# Designing a minibinder for a sigma-70 region 4 domain protein

The target was an RNA polymerase sigma-70 region 4 domain-containing protein, or possibly one domain of it.

Target sequence: MTKKEMEELISIKQEINAIEMSLCAPKSTYTFAFYKDYKTGYPIPKIEMGYDDGSICKDQLIKKLIATKKKLQAKIIDAERFIETQTDSELRTILRSYYINGLSQEEIGKLLGYDRSTITKKLKRFWKMKI

Starting binder sequence: SKEKKRKIQELKEQVEKRIEEAKKKPPTEDEMIELLPMVFRLASDIIETGDVSSEDRQEVFQLILRLVDAVVFGDIENFADLAEKAMDKLDKFV

Modelled complex:
């Protein structure tokens, strides 16, 4: 696996969190955006702007959430296989904590007795030396 | 409104029927993916029409997110029970 592929795990988790926040958000947030467009005098059909309280959008968000979580599940399996090929147990802990468990590099440093910059250097060294 | 309450009751009956079917015969993934948005829509409509506390609202949505995870991980045996639990929670607000 490449560095880019491992970093994609983090991006997908952020996307999932954003979708979940959107699903739990109060509906009142949609009402104001609609009024501003009407004041510009542009006669756009309201259906195209999602005026229906976002009910259709929320159905699509649930389907997107399922697909995105399945994508993450598949990528975690590949990442765990990749991590298990590393013989150094400290390196496996750093990689799992950062890419799979979503800990910040500062949090990992606190767990292992290092400052954040040491974790940053160990990760940079790993990706630079990866064959 | 009376029309909104009637639509909520109709959706509730459809969801309950699908949950009962899921208890008798394990649902397919497509059946689970169809039911999830119906549960979410029902929850949203009930919460909108009632004065549901922020704590109760959050509990309902956490149950729905657990249903999403049941679909994602293929936990068919737990899906119907989680859906029923979500419906039982929603019944307190109707």
């Amino acid at each position: 696996m490449t560095k880019k592929e491992m970093e994609e795990l983090i991006s997908i988790k952020q996307e999932i969190n954003a979708i979940e926040m959107s699903l739990c958000a109060p509906k009142s947030t949609y009402t104001f955006a609609f009024y501003k467009d009407y004041k510009t005098g542009y006669p756009i059909p309201k259906i195209e702007m999602g005026y229906d309280d976002g009910s259709i959008c929320k159905d699509q968000l649930i389907k997107k959430l399922i697909a995105t979580k399945k994508k993450l599940q598949a990528k975690i399996i590949d990442a765990e296989r990749f991590i298990e090929t590393q013989t150094d147990s400290e390196l496996r802990t750093i990689l799992r904590s950062y890419y799979i468990n979503g800990l910040s590099q500062e949090e990992i440093g606190k767990l292992l007795g290092y400052d954040r910059s040491t974790i940053t250097k160990k990760l940079k060294r790993f990706w630079k030396m990866k064959i | 409104s009376k029309e909104k309450k009637r639509k909520i009751q109709e959706l509730k009956e459809q969801v309950e029927k699908r949950i009962e079917e899921a208890k008798k015969k394990p649902p397919t993934e497509d059946e689970m993916i169809e039911l999830l948005p119906m549960v979410f829509r029902l929850a949203s409509d009930i919460i909108e029409t009632g004065d549901v506390s922020s704590e109760d609202r959050q509990e309902v949505f956490q149950l729905i997110l657990r249903l999403v995870d049941a679909v994602v991980f293929g936990d068919i045996e737990n899906f119907a029970d989680l859906a029923e639990k979500a419906m039982d929670k929603l019944d307190k607000f109707v």

Every structure and outcome here was computed, and none was measured in a laboratory.

## Binder helices 2 and 3

The first candidate carried R57T, and its predicted binding strength seemed level with that of the starting design. In binder helix 3, R57 had hydrogen-bonded to the backbone of target C24 and A25, whereas the shorter threonine made no lasting contact. Those bonds appeared dispensable, and the starting sequence remained the working design.

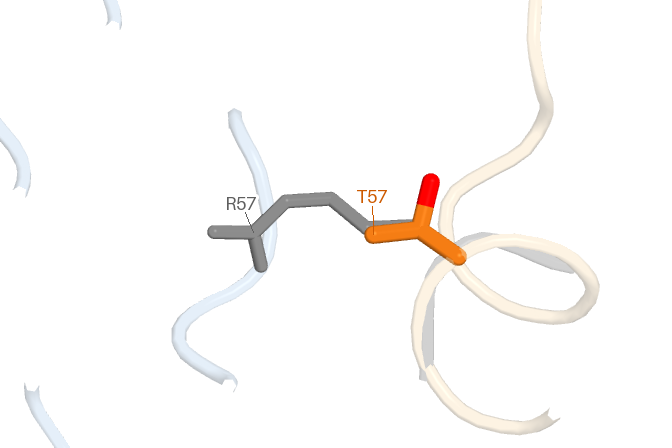
R57T with the old binder overlaid on the new pose, the old side chain gray and the new one orange; target residues, blue in these close-ups, are too distant to be drawn here. In every panel, a dashed line is a polar contact in that particular model; the text counts only contacts that most of the models share.

Relative to the working design, S44F/V71Y weakened the predicted association. Phenylalanine reached target K27 and K58 from a previously idle position in helix 2, while tyrosine kept valine's contact with target I66 and added a hydrogen bond to K70. However, binder E48 lost its salt bridge to target K27, and binder V68 left target L65. The two rings may have crowded out existing contacts.

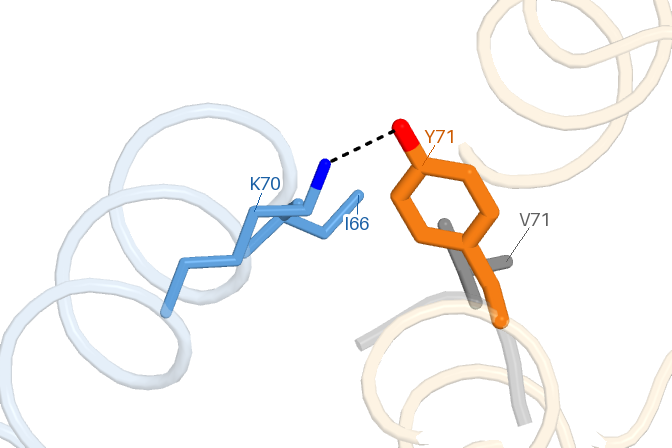
V71Y beside target I66 and K70.

Binding was modelled next for F40I/S44K, which hurt it badly. Binder F40 had spanned target L23, K58 and I62, but isoleucine reached only I62. The new lysine hydrogen-bonded to the backbone of target L23 and A25, yet sat near the like charge of K58. The pose shifted and the salt bridge to target K27 disappeared. Lost packing, repulsion or both could have been responsible.

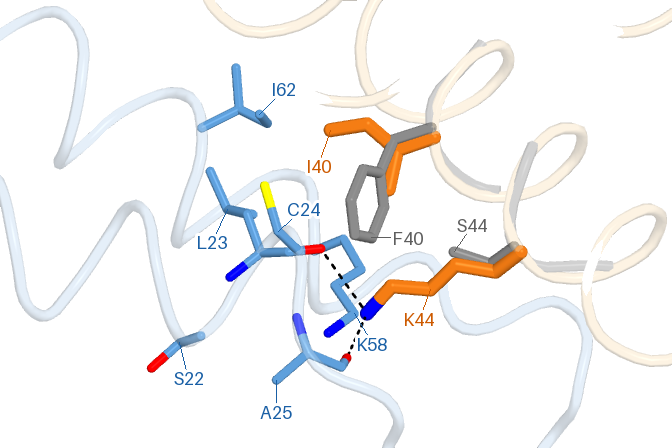
F40I/S44K with the old binder overlaid on the new pose, near target S22, L23, C24, A25, K58 and I62.

With L36E in place, predicted binding was weaker than for the working design. Glutamate lay against target I62 as leucine had, and binder S44 even gained a hydrogen bond to target K58. The likely cost was stripping water from a charged group to set it against a hydrophobic side chain.

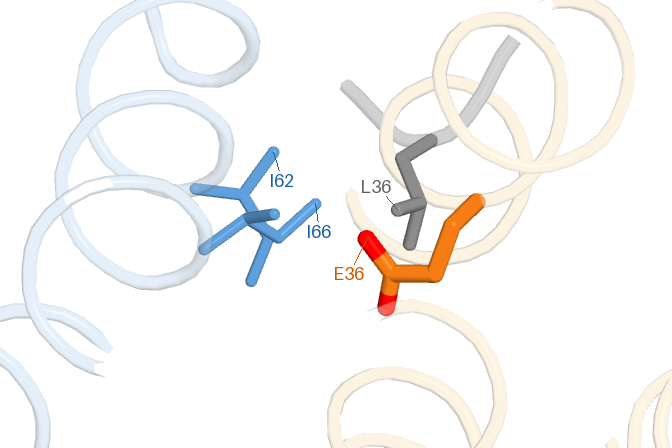
L36E beside target I62 and I66.

## Around target I62, I66 and K70

Predicted binding strength for S44Y/V72Y seemed far lower than for the working design. Binder S44 had made no steady contact, while V72 in helix 3 had nestled among target I66, K69 and K70. The candidate could not be placed reliably on the target, so excess bulk at either position was only a possible explanation.

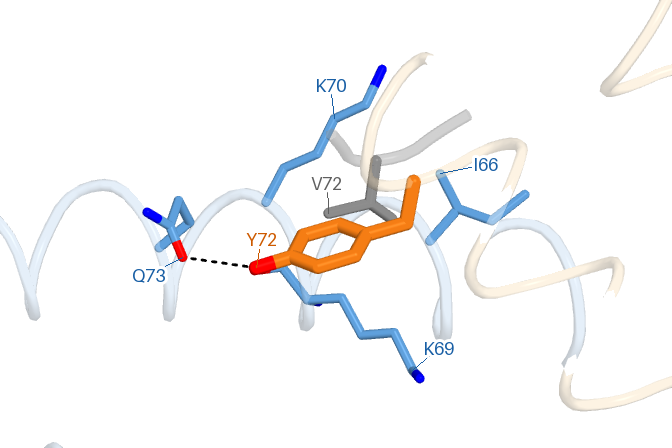
V72Y with target I66, K69, K70 and Q73.

E29P/V72I also greatly weakened the predicted association, and again no trustworthy arrangement emerged. Proline removed the acid that had paired with target K70 and may have distorted helix 2. Isoleucine added just one carbon at position 72, but its effect could not be separated from the proline's.

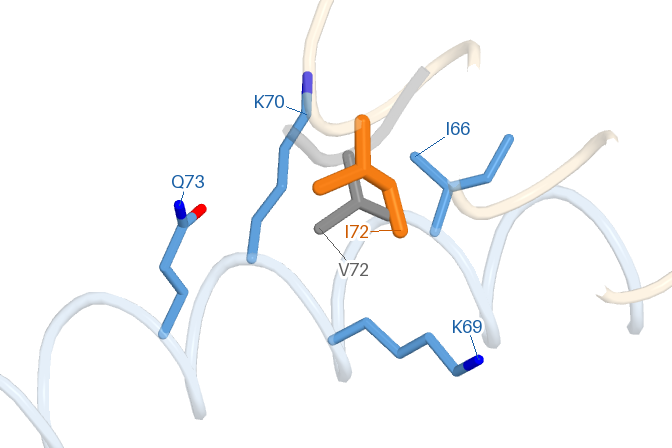
V72I with target I66, K69, K70 and Q73.

The next candidate, F40H, helped binding in the prediction. Histidine kept phenylalanine's contacts with target L23, K58 and I62, and added a hydrogen bond to the L23 backbone. A flat ring with polar nitrogens probably suited a site where hydrophobic side chains adjoined an accessible backbone. This candidate became the working design.

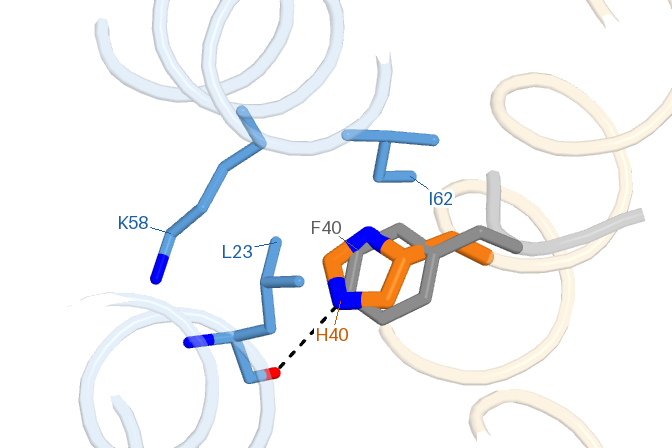
F40H among target L23, K58 and I62.

With I8L/L36F in place, predicted binding was much weaker than for the working design, and the complex had no dependable pose. Binder I8, in helix 1, had lain away from the target, while L36 had rested on target I62. The ring may have been too large there, although a disturbance within the binder from I8L could not be excluded.

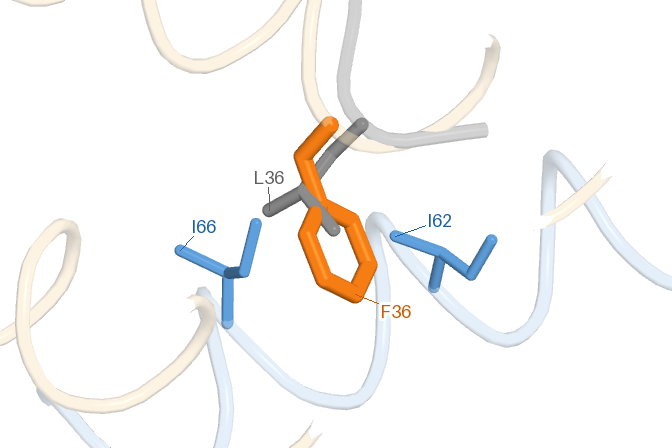
L36F near target I62 and I66.

For V72E/F73H, predicted binding strength seemed far below that of the working design. Of valine's three target partners, glutamate kept only K69, and it formed no salt bridge despite the nearby lysines. Histidine lost the contact that binder F73 had made with target Q73. This end of helix 3 apparently relied on nonpolar packing, including against the hydrocarbon stems of the lysines.

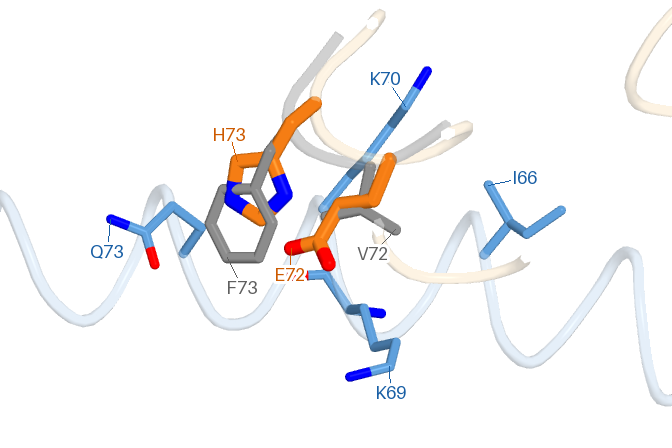
V72E/F73H with target I66, K69, K70 and Q73.

## The contact face and its surroundings

Relative to the working design, P37Q/L65F strengthened the predicted association. Glutamine kept proline's contacts with target D59 and I62 and added a hydrogen bond to the D59 backbone. Binder L65 had touched only target E20, whereas phenylalanine also reached target L23, C24 and L65. Binder I33 gained target I66 as well.

The ring plausibly filled a hydrophobic hollow, and replacing proline may have relaxed helix 2, but neither substitution was tried alone. Both joined F40H in the working design.

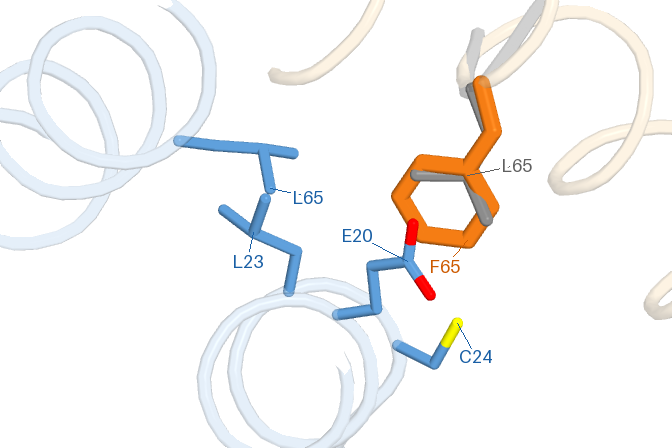
Binder L65F among target E20, L23, C24 and L65.

Binding was then modelled for K24R, which neither helped nor hurt. This helix 1 position kept its positive charge, and neither side chain engaged the target. The working design retained lysine.

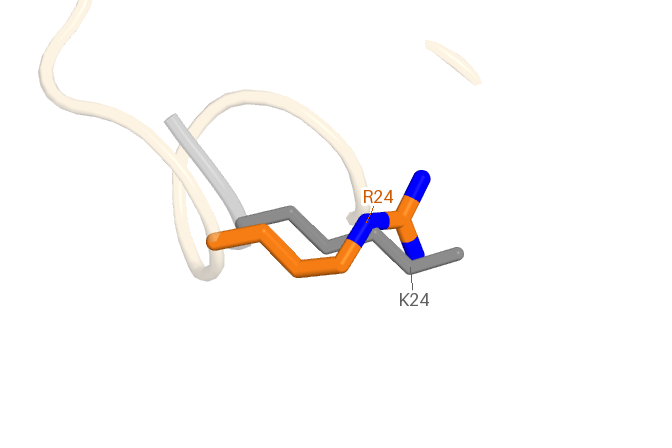
K24R, with no target residue close enough to be drawn.

With V71I in place, predicted binding was about the same as for the working design. Both branched hydrophobic side chains leaned on target I66, and the extra carbon found no new partner. Valine stayed.

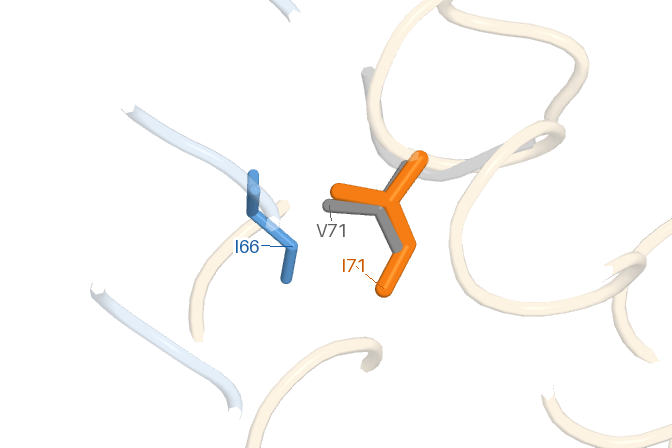
V71I beside target I66.

Predicted binding strength for I47M seemed level with the working design. Although position 47 belonged to helix 2, neither isoleucine nor the more flexible methionine held a contact with the target, and the substitution was not kept.

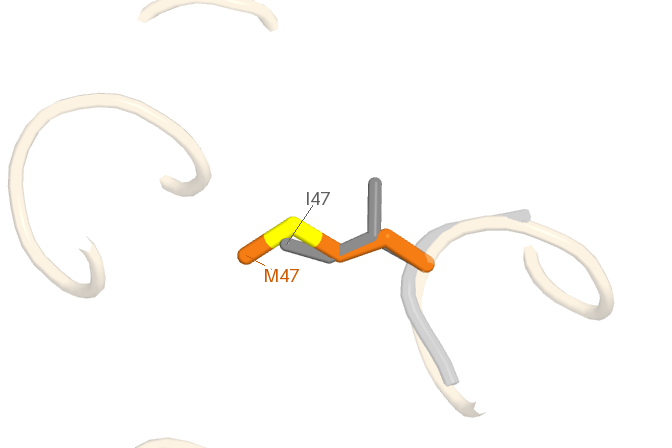
I47M, with no target residue close enough to be drawn.

## Target D59 and the surrounding interface

R41S did not appreciably alter the predicted association. Binder R41 had formed a salt bridge with target D59, and serine made no steady contact in its place. Ion pairs exposed to water often contribute little, which may have been the case here. The working design kept arginine.

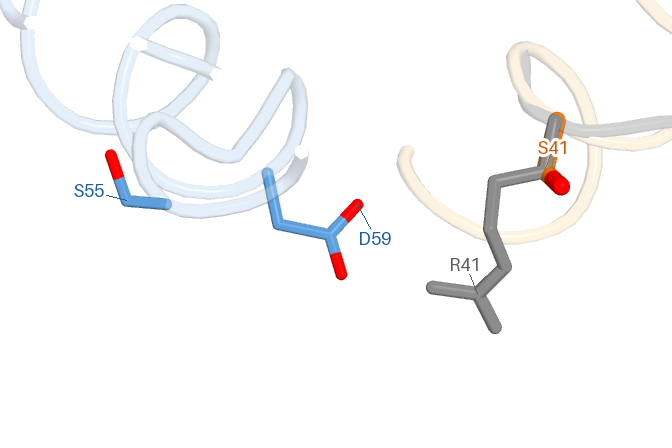
R41S near target S55 and D59.

In the prediction, A70N neither helped nor hurt binding. Binder position 70 lay between interface residues in helix 3, but neither alanine nor the polar asparagine engaged the target. Alanine was retained.

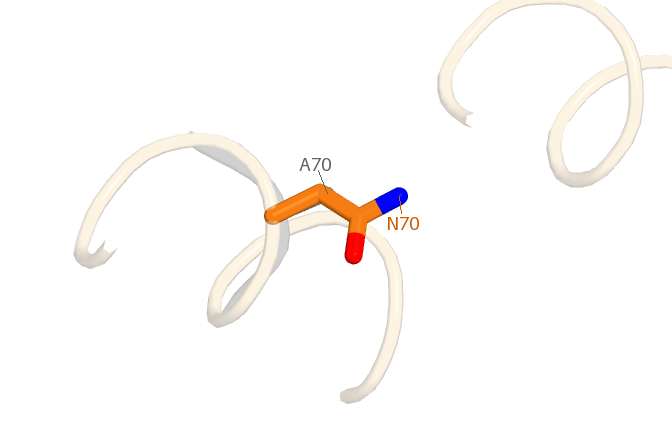
A70N, with no target residue close enough to be drawn.

With Q37R in place, predicted binding was weaker than for the working design. Arginine still touched target D59 and I62, but exchanged the hydrogen bond to the D59 backbone for a salt bridge with its side chain. Binder E48 also lost contact with target K27. The neutral amide's backbone bond appeared to be worth more than the charge pair, so glutamine stayed.

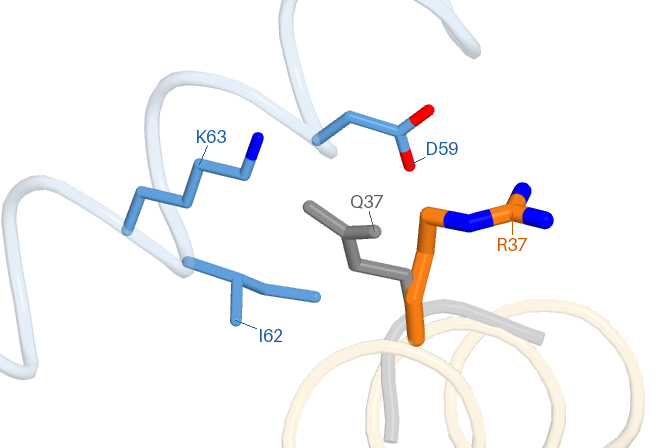
Q37R with target D59, I62 and K63.

Predicted binding strength for V60I/K92E seemed unchanged from the working design. Neither position, in helices 3 and 4 respectively, contacted the target before or after, which probably explained why even a charge reversal passed unnoticed. The pair was not carried forward.

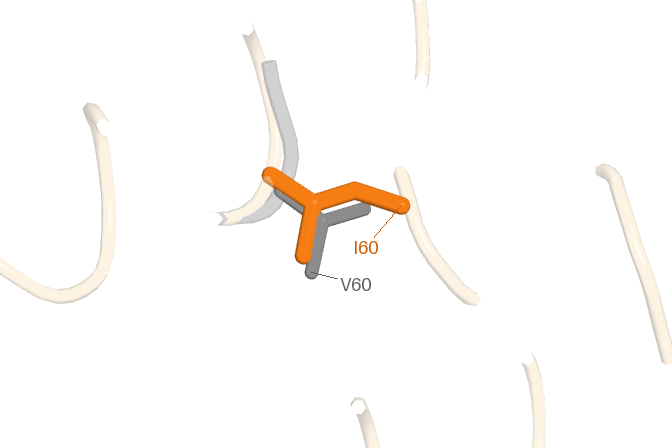
V60I, with no target residue close enough to be drawn.

Relative to the working design, I33F/V68I weakened the predicted association. Phenylalanine added target I62 to the K63 and I66 contacts of binder I33, while position 68 kept target L65. Meanwhile, binder Q37 lost both its backbone hydrogen bond and its contact with target I62, and binder H40 no longer lay against target L23. The added bulk may have displaced these neighbours, though the share due to each substitution was unknown.

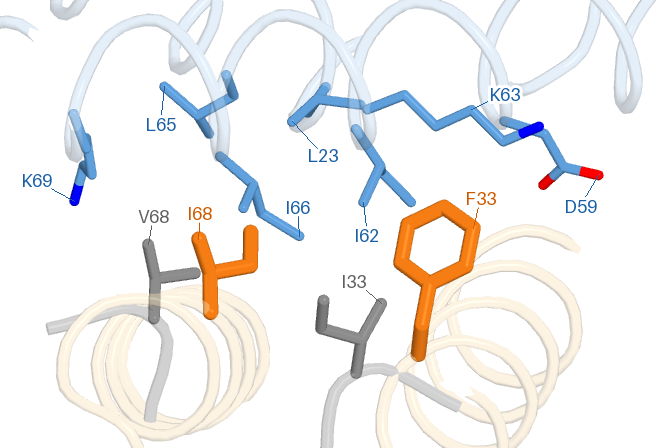
I33F/V68I with target L23, D59, I62, K63, L65, I66 and K69.

Binding was also modelled for R41N, which neither helped nor hurt. Asparagine replaced the salt bridge to target D59 with a hydrogen bond. Together with R41S, this suggested that position 41 mattered little whether it offered an ion pair, a hydrogen bond or neither. Arginine remained.

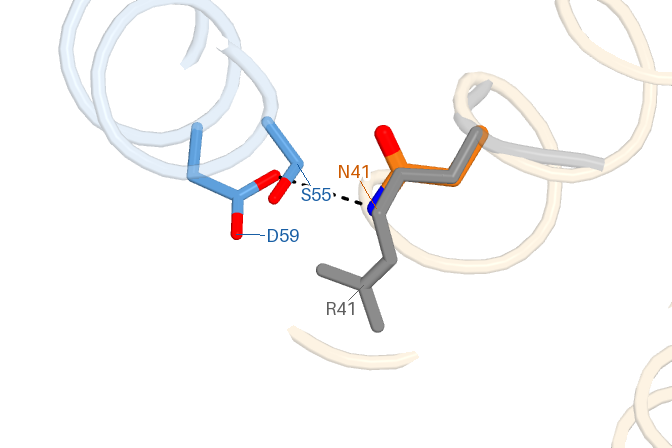
R41N near target S55 and D59.

## The interface as a whole

The best design overall carried P37Q/F40H/L65F. It had a confidently modelled interface and was predicted to bind more strongly than the starting design.

Final binder sequence: SKEKKRKIQELKEQVEKRIEEAKKKPPTEDEMIELLQMVHRLASDIIETGDVSSEDRQEVFQLIFRLVDAVVFGDIENFADLAEKAMDKLDKFV

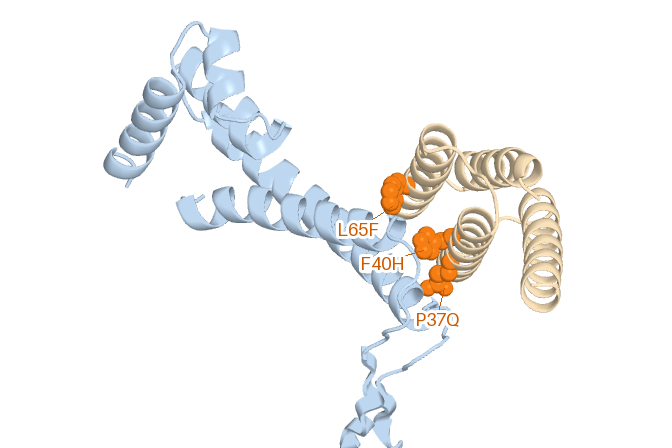
The final complex, with the target pale blue, the binder pale orange and the side chains that differ from the start as orange spheres.

The predictions favored covering the target's hydrophobic L23, I62, L65 and I66 with closely fitting side chains. Binder I33, L36, V68, V71 and V72 supplied modest aliphatic groups, with isoleucine equally acceptable at 71, while F73 met target Q73. Binder position 65 accommodated an aromatic ring, and positions 40 and 37 suited residues that combined packing with a hydrogen bond to the target backbone: histidine toward L23 and glutamine toward D59. Only the benefit of histidine over the starting residue was shown in isolation.

Binder E29, D45 and D69 paired with target K70, K27 and K69, although their individual worth was not established. The long basic side chains at binder positions 41 and 57 each appeared optional.

The predictions disfavored an acid at binder position 36 and arginine at 37. Less directly, because the evidence came from paired substitutions, they warned against replacing V72, making both 72 and 73 polar, enlarging S44, putting proline at 29 or isoleucine at 40, and adding aromatic bulk at 33, 36 or 71. Above all, they favored new contacts that left the existing packing and the backbone hydrogen bonds to target L23 and D59 in place.